# Nanobody substitutions against a nucleotidyltransferase domain-containing protein

The target is a nucleotidyltransferase domain-containing protein from Pseudomonadota.

Target sequence: MDINEIRDVVLAWAKTEELLLKVWLFGSRVRGTERSDSDIDIAVEVQTLAGDSSAWTTFMFEKPRLQKAIEALLPMEVQLEWYGGPEETPTIHAALFERSMLIYERA

Starting nanobody, numbered sequentially along the chain: QVQLAETGGGLVQPGGARTLSCAASESVSSFRLMGWYRQAPGKPRELVAEISRDGSLKYGDSLKGRFTISRDNAANTVNLQMNNLAPEDTALYYCNAINRINDRFYGYWGQGTQVTVSS

Here is the predicted structure of the unmutated complex.
């Protein structure tokens, strides 16, 4: 499955998830340095659900469900990561601003 | 793998008190945050209390003053003292822990302990 096919699957999934505000693809498959067995790296920005203390708390509670759902649609392992901006997630931030595909943004 | 285990649930009379404890498989002082959430059937989860590594506290909006969170480093637990319990406090109470390792966030929670306040 090439990166364009991965993008289309992830976009369709993102549209079904009210929680998701933004979705990026990044990592070796976006840089074009992947092996055939490489993971797909997905970063998400999520809304804070009512009753949760922060967006990362919402993500941590919802991650098992989100990861299971997208892994069921793709033939490779998924690395699902939370993006919380440059101060909270500096390593993810650097990766996204070096090379990524913003594939979904909720209006 | 971090393991969290809640104890202290059960049936309580209205106006009663109860202390919940969360035991962790790693030092409770090493997590960035530990806390308690609750969820009643058909309702969204809600924050009850959380304690940061530096000792800062946060409580759910309607719970401050009746509930107290504390960290016991000697017992390696995070505890929730609940006072003046009412039927609306009936819920599954579960602890969570959040850590940051190599600029990545990791979250953990237990299976929960039921608190039931009789009507």
């Amino acid at each position: 499955m090439d990166i364009n096919e991965i993008r289309d699957v992830v976009l369709a999934w993102a549209k079904t998830e009210e929680l998701l505000l933004k979705v990026w693809l990044f990592g070796s498959r976006v840089r074009g340095t992947e092996r055939s067995d490489s993971d797909i790296d997905i970063a998400v920005e999520v809304q804070t659900l009512a009753g949760d203390s922060s967006a990362w708390t919402t993500f941590m509670f919802e991650k098992p469900r989100l990861q299971k759902a997208i892994e069921a649609l793709l033939p490779m392992e998924v690395q699902l990561e939370w993006y919380g901006g440059p101060e909270e997630t500096p390593t993810i931030h650097a990766a996204l601003f070096e090379r990524s595909m913003l594939i979904y943004e909720r209006a | 793998q971090v393991q969290l285990a809640e104890t202290g649930g059960g049936l309580v009379q209205p106006g009663g008190a109860r202390t919940l404890s969360c035991a962790a498989s790693e030092s409770v002082s090493s997590f960035r945050l530990m806390g308690w959430y609750r969820q009643a059937p058909g309702k969204p989860r809600e924050l009850v209390a959380e304690i940061s590594r530096d000792g800062s506290l946060k409580y759910g909006d309607s719970l401050k003053g009746r509930f107290t969170i504390s960290r016991d480093n000697a017992a390696n637990t995070v505890n929730l003292q609940m006072n003046n319990l009412a039927p609306e406090d009936t819920a599954l109470y579960y602890c969570n822990a959040i850590n940051r390792i190599n600029d990545r966030f990791y979250g953990y929670w237990g299976q929960g302990t039921q608190v039931t306040v009789s009507s």

Nothing here comes from experiment: all structures and binding effects are computational predictions.

## 1. Ile98Phe

Ile98, in the binder's CDR3, only grazes Trp56 and Thr57 on a target helix. Replacing it with phenylalanine is computed to be favorable, and this variant becomes the template, the design on which further substitutions are made.

Phe98 packs against target Trp56, Thr57, Met60 and Phe61, while the binder's Tyr37 gives up its contact with Thr57. The likely reason for the gain is that the ring reaches a largely hydrophobic surface that the shorter, beta-branched isoleucine covers poorly.

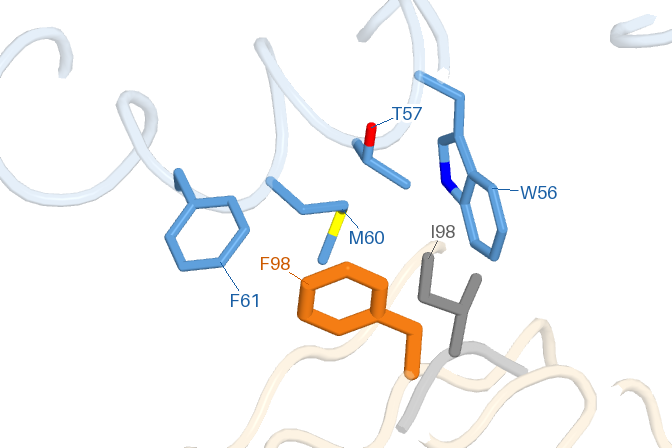
Ile98Phe beside target Trp56, Thr57, Met60 and Phe61, with the old side chain in gray, the new one in orange and target residues in blue. In every panel, a dashed line is a polar contact in that particular model; the description keeps to bonds found in a majority of the models.

## 2. Gly107Thr

The binder's Gly107, later in CDR3, makes marginal contact with target Met60. With threonine here, the variant ranks far worse than the template.

The model finds no reliable binding pose, so there are no new contacts to read. Glycine takes up little room and allows backbone angles that other residues resist, and either property could matter here.

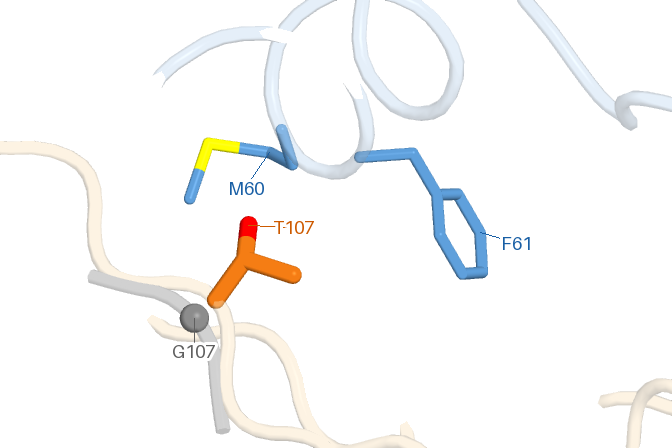
Gly107Thr laid onto the template's pose, near target Met60 and Phe61.

## 3. Arg100Met

Arg100 in CDR3 lies against target Glu88 and hydrogen-bonds to its backbone. Methionine ranks about the same, so the template keeps arginine.

Met100 hardly reaches Glu88, and the binder's Asp103 picks up packing with target Ile92. Either the lost hydrogen bond is worth little in this template, as is common for solvent-exposed ones, or the added packing offsets it.

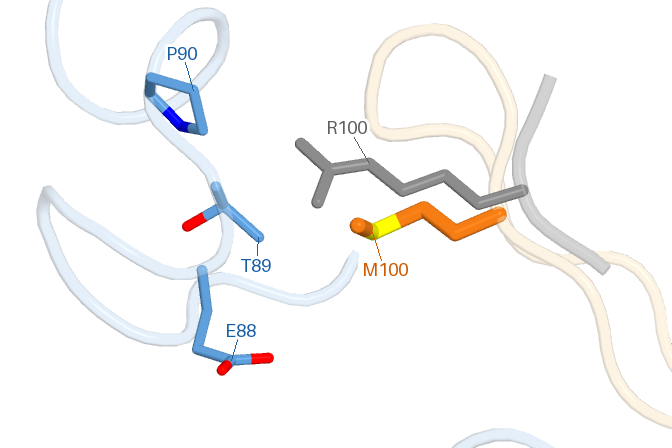
Arg100Met next to target Glu88, Thr89 and Pro90.

## 4. Phe98Tyr + Phe105Tyr

Each of these CDR3 rings receives a hydroxyl. In the template, Phe98 covers target Trp56, Thr57, Met60 and Phe61, and Phe105 sits against Trp56, Met60, Trp82 and Thr89. The pair is computed to be unfavorable and is not kept.

Tyr98 retains only Trp56 and Met60, with the binder's Tyr37 returning to Thr57. Tyr105 loses Thr89 but forms a hydrogen bond to target Glu88. Burying a hydroxyl among nonpolar groups may cost more than that bond returns, though the loss cannot be assigned to either tyrosine.

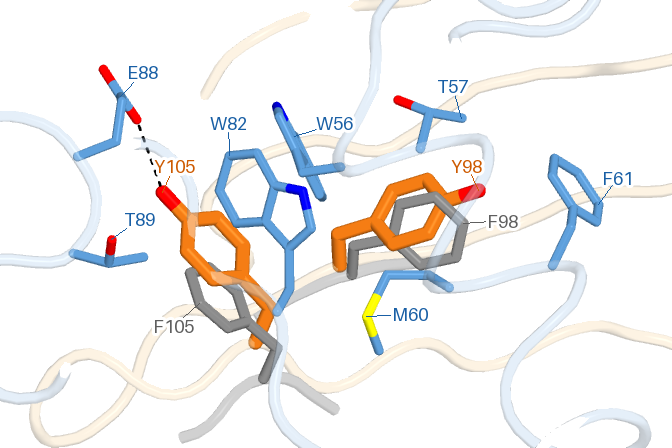
Phe98Tyr and Phe105Tyr with target Trp56, Thr57, Met60, Phe61, Trp82, Glu88 and Thr89.

## 5. Leu33Val + Asp103His

Leu33 in CDR1 rests on target Trp56. Asp103 in CDR3 hydrogen-bonds to the backbone of target Thr91 and Ile92, and also packs and hydrogen-bonds with the Thr91 side chain. This variant ranks far worse.

No dependable pose emerges. The target's Thr91 and Ile92 lie near the start of a helix, where exposed backbone NH groups suit a carboxylate, and histidine would probably be a poor stand-in. Valine may also fall short of Trp56, so either substitution could be responsible.

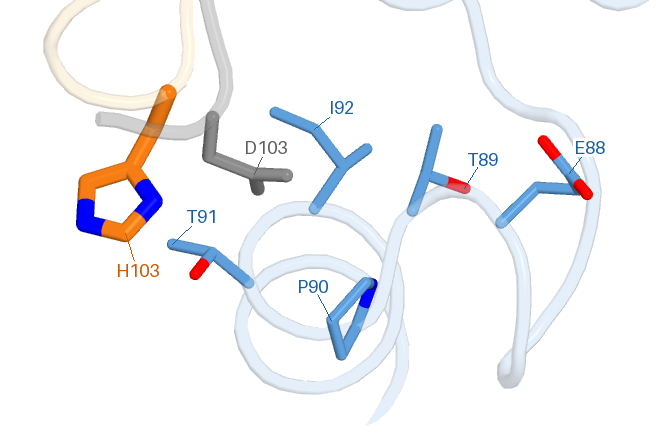
Asp103His laid onto the template's pose, beside target Glu88 through Ile92.

## 6. Glu50Ile + Arg104Tyr

The binder's Glu50, in CDR2, hydrogen-bonds to target Ser53, and Arg104 in CDR3 forms a salt bridge with target Glu81. Changing both is computed to be strongly unfavorable.

The complex cannot be modelled with confidence. Isoleucine has no side-chain hydrogen-bonding group and tyrosine has no positive charge, so the variant plausibly gives up polar anchors on separate parts of the site. Their individual worth is not resolved.

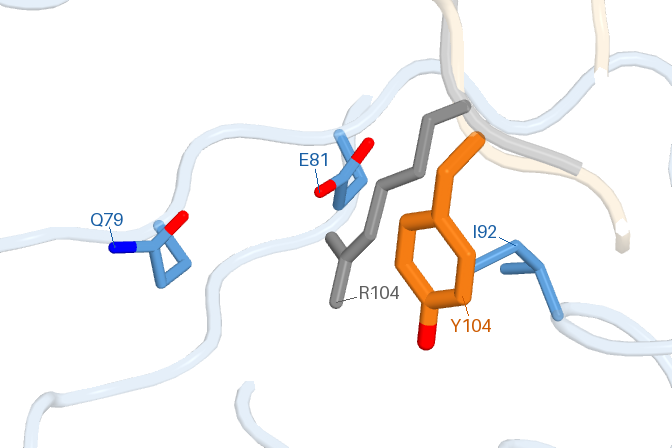
Arg104Tyr near target Gln79, Glu81 and Ile92.

## 7. Asp103Ser + Arg104Leu

These CDR3 neighbors hold different parts of the target: Asp103 engages Thr91 and Ile92, and Arg104 pairs with Glu81. The double substitution ranks worse, and the template stands.

Ser103 keeps a hydrogen bond to Thr91 but loses those to the target backbone. Leu104 makes no lasting contact, and the binder's Trp109 comes away from target Phe61. A small polar residue seems able to do part of the aspartate's job, but the missing backbone bonds and salt bridge could each explain the decline.

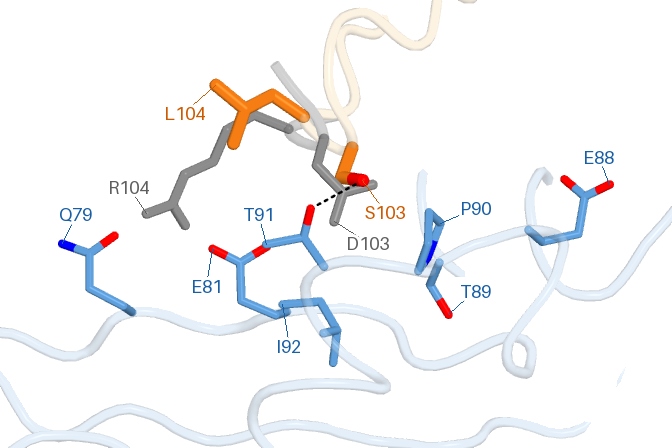
Asp103Ser and Arg104Leu with target Gln79, Glu81 and Glu88 through Ile92.

## 8. Ser30Arg

Ser30 in the binder's CDR1 has no persistent contact with the target. Arginine leaves the ranking essentially unchanged and is not carried forward.

Arg30 finds no partner either. Although the target has many acidic residues, an added positive charge probably does little unless it can reach one.

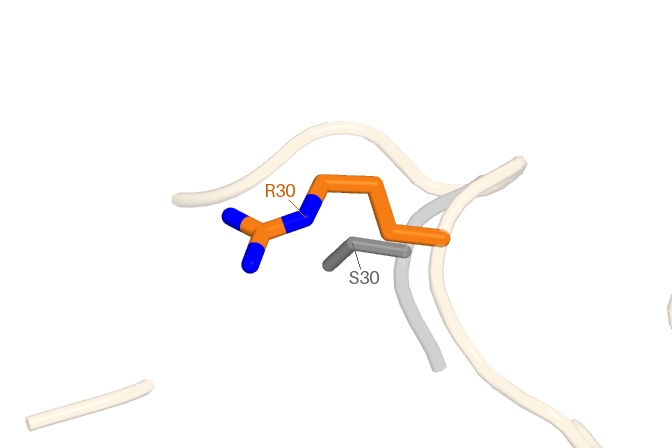
Ser30Arg, with no target residue close enough to be drawn.

## 9. Gly107Leu

Here leucine replaces the CDR3 glycine that just brushes target Met60. The computed effect is very unfavorable.

As with threonine, no trustworthy pose results. Leucine is nonpolar and not beta-branched, so threonine's hydroxyl and branching are unlikely to be the whole explanation. A lack of room, or a loop shape that requires glycine, fits both variants.

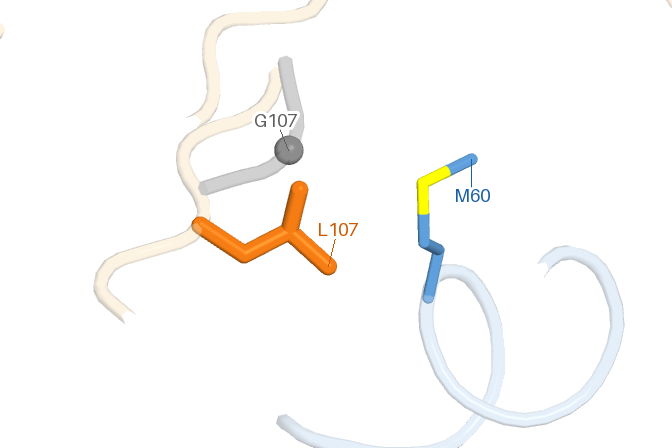
Gly107Leu beside target Met60.

## 10. Glu50Asn

The binder's Glu50, with its hydrogen bond to target Ser53, now changes on its own. Asparagine ranks far worse than the template.

The prediction does not settle on a binding pose. Asparagine can form hydrogen bonds, but it is shorter and uncharged, which suggests that glutamate's reach or charge matters. Losing Glu50 might therefore be enough to account for variant 6, without any contribution from Arg104Tyr.

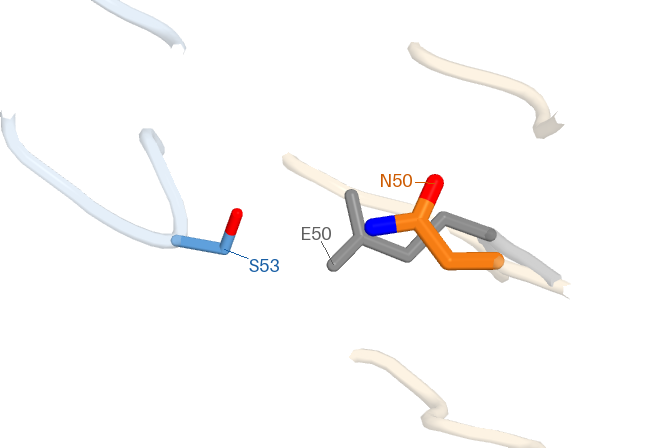
Glu50Asn facing target Ser53.

## 11. Phe98Leu

The binder's Phe98 spans target Trp56, Thr57, Met60 and Phe61. Leucine in its place is computed to be roughly neutral, and phenylalanine stays.

Leu98 keeps all of these except Phe61, and the binder's Tyr37 regains Thr57. An aromatic ring is apparently not required. Phenylalanine and leucine both reach Met60, which the original isoleucine does not, so the shape of the hydrophobic side chain seems to count for more than its size.

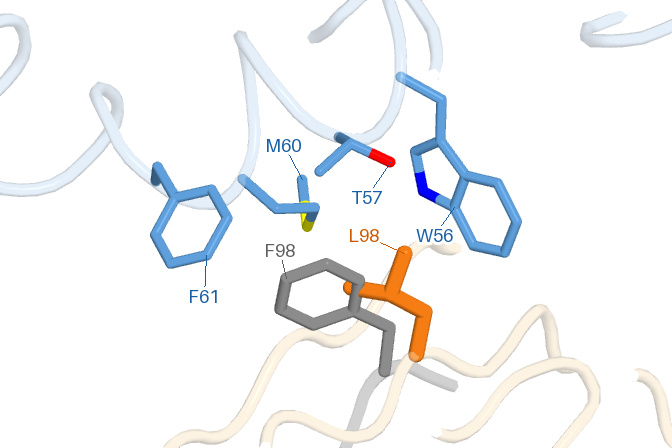
Phe98Leu against target Trp56, Thr57, Met60 and Phe61.

## 12. Lys58Phe + Asp103Tyr

Lys58 in CDR2 lies along target Ser53 and hydrogen-bonds to its backbone, while the binder's Asp103 holds target Thr91 and Ile92. With aromatic residues at both positions, the variant ranks much worse.

There is no credible pose to inspect. Phenylalanine cannot donate the lysine's hydrogen bond, and tyrosine is probably too bulky for the aspartate's place. Either mismatch could be sufficient.

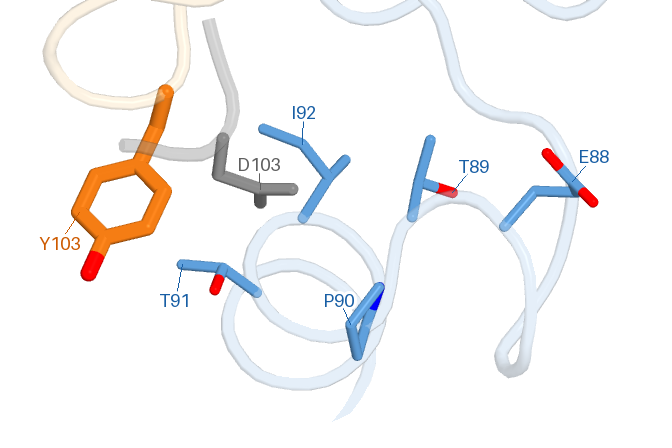
Asp103Tyr next to target Glu88 through Ile92.

## 13. Leu33Tyr + Asp103Leu

This variant enlarges the binder's Leu33, which packs against target Trp56, and removes the Asp103 carboxylate from beside target Thr91 and Ile92. Together the substitutions are computed to be highly unfavorable.

The binder's placement is again uncertain. Leucine resembles aspartate in outline but cannot accept hydrogen bonds, so it would leave the target's backbone NH groups without their partner. Tyr33 might also crowd Trp56, and the two effects cannot be separated.

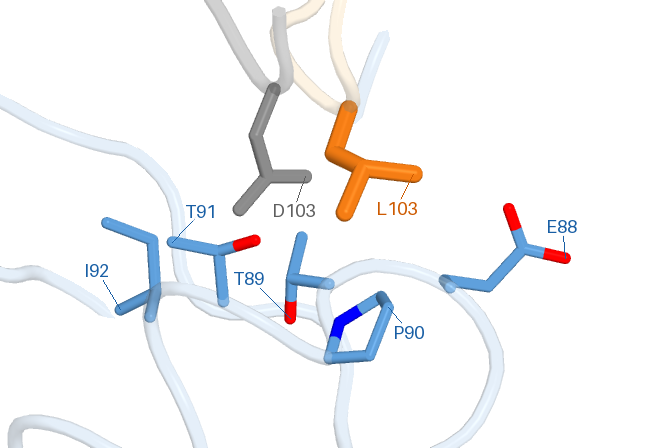
Asp103Leu alongside target Glu88 through Ile92.

## 14. Arg32Pro + Phe98Tyr

Arg32 in CDR1 leans on target Trp56 and forms a salt bridge with target Glu88. The binder's Phe98 covers the helix surface from Trp56 to Phe61. The variant ranks worse and is dropped.

Pro32 has no stable contact with the target, and Tyr98 packs against Trp56, Thr57 and Met60 but not Phe61. Since Leu98 also misses Phe61 at no clear cost, likelier causes are the lost arginine contacts, proline's constraint on the loop, or the tyrosine hydroxyl.

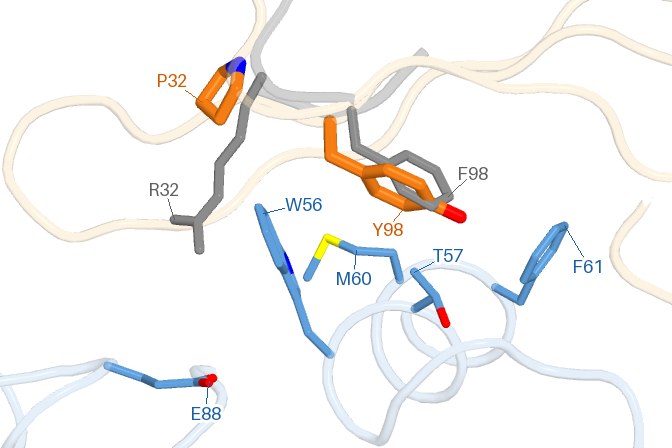
Arg32Pro and Phe98Tyr with target Trp56, Thr57, Met60, Phe61 and Glu88.

## 15. Leu57Ile + Phe105Ser

The binder's Leu57, in CDR2, makes no regular contact with the target, whereas Phe105 in CDR3 packs against target Trp56, Met60, Trp82 and Thr89. This combination is computed to be strongly favorable, and it becomes the new template.

Ile57 also stays clear of the target. Ser105 hydrogen-bonds to Trp56, still packs against Met60, and uses its own backbone to hydrogen-bond with target Lys63 and Glu81. Nearby, the binder's Arg100 now packs against Trp56 and Trp82, and Asp103 gains contact with Ile92. The binder's Arg32 loses its salt bridge to target Glu88.

One reading is that removing the ring lets CDR3 settle closer, with Arg100 taking over the tryptophan surface. The contacts point toward position 105, but neither substitution is tested alone, and an indirect contribution from Ile57 remains possible.

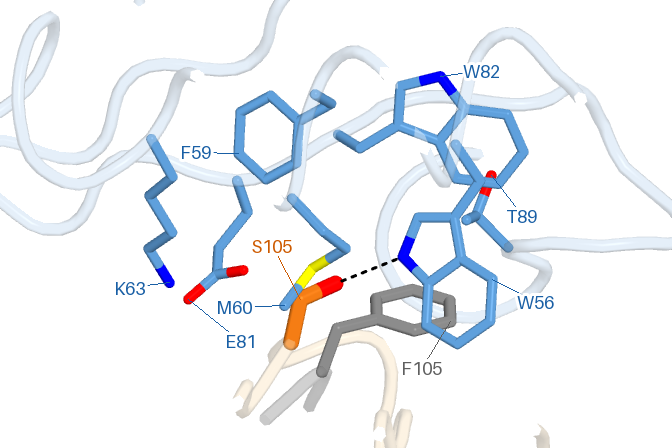
Phe105Ser among target Trp56, Phe59, Met60, Lys63, Glu81, Trp82 and Thr89.

## 16. Asp103Gly + Gly107Phe

In the new template, the binder's Asp103 packs against target Thr89, Thr91 and Ile92 and hydrogen-bonds to the backbone of the latter two. Gly107 still skims target Met60. Changing both ranks far worse.

No convincing pose is predicted. Phenylalanine at 107 may repeat the trouble seen with threonine and leucine, so this result says little about Gly103 itself.

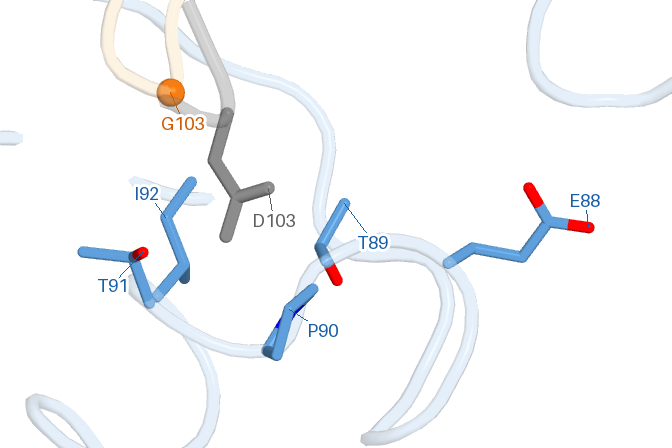
Asp103Gly laid onto the template's pose, near target Glu88 through Ile92.

## 17. Asp103Gly + Ser105Phe

The binder's Asp103, which contacts target Thr89, Thr91 and Ile92, becomes glycine. Ser105, which touches target Met60 and hydrogen-bonds with Trp56, Lys63 and Glu81, reverts to phenylalanine. The outcome is computed to be very unfavorable, so the template is unchanged.

Gly103 makes only faint contact with Glu81. Phe105 packs against target Trp56, Phe59, Met60 and Trp82, while the binder's Arg100 loses both tryptophans and its salt bridge to target Glu88, which Arg32 picks up again. This fits the idea that Phe105 and Arg100 compete for the same surface, although removing Asp103 could also account for much of the drop.

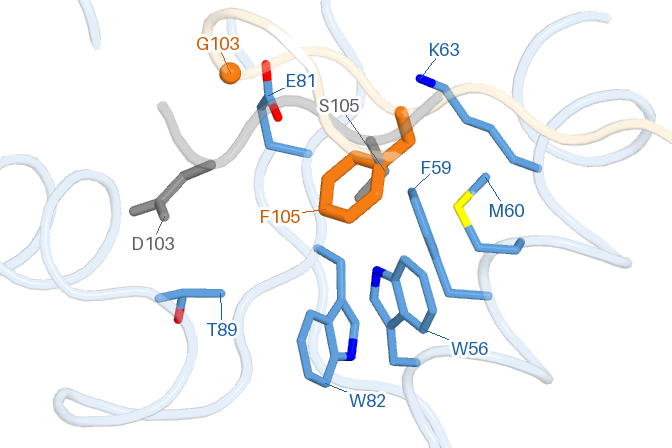
Asp103Gly and Ser105Phe with target Trp56, Phe59, Met60, Lys63, Glu81, Trp82 and Thr89.

## What the predictions favor

The best design is variant 15, which carries Leu57Ile + Ile98Phe + Phe105Ser. It ranks far better than the starting nanobody, and its interface is predicted with confidence.

Final sequence: QVQLAETGGGLVQPGGARTLSCAASESVSSFRLMGWYRQAPGKPRELVAEISRDGSIKYGDSLKGRFTISRDNAANTVNLQMNNLAPEDTALYYCNAFNRINDRSYGYWGQGTQVTVSS

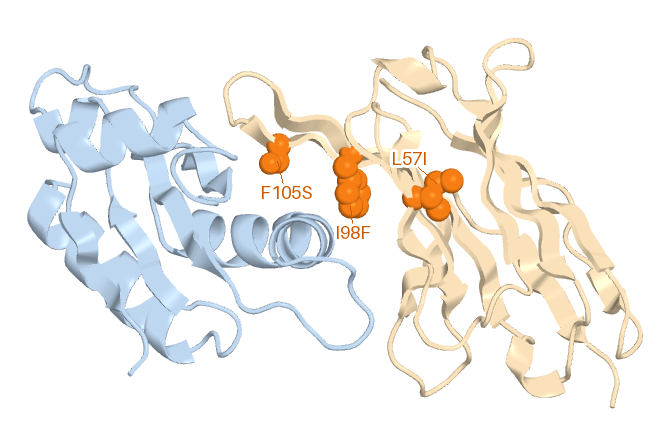
The whole final complex, with the target in pale blue, the binder in pale orange and the side chains that differ from the start as orange spheres.

The modelled interface centers on the target helix bearing Trp56, Thr57, Met60 and Phe61. The predictions favor phenylalanine or leucine at binder position 98 to cover it, with Leu33 and Arg32 against Trp56. The binder's framework residues Tyr37, Arg45, Tyr94 and Trp109 surround Phe61. Arg45 also forms salt bridges with target Asp52 and Glu62, and the binder's Leu47 pairs backbone to backbone with target Gly51. These framework positions are never varied, so their importance is inferred from contacts alone.

Around that center, the target appears to want well-placed polar groups. The binder's Glu50, facing target Ser53, has direct support from a single substitution. Asp103 at target Thr91 and Ile92, Lys58 at Ser53 and Arg104 at Glu81 also look worth keeping, though each is changed only in combination. Serine at binder position 105, tested together with Ile57, is favored over phenylalanine, probably because it permits close hydrogen bonds and leaves target Trp56 and Trp82 open to Arg100.

The predictions argue against replacing the binder's Gly107, shortening and neutralizing Glu50, or putting a bulky or nonpolar residue at 103. Tyrosine at 98 appears only in variants that rank worse, and arginine at 30, out of the target's reach, brings no predicted gain.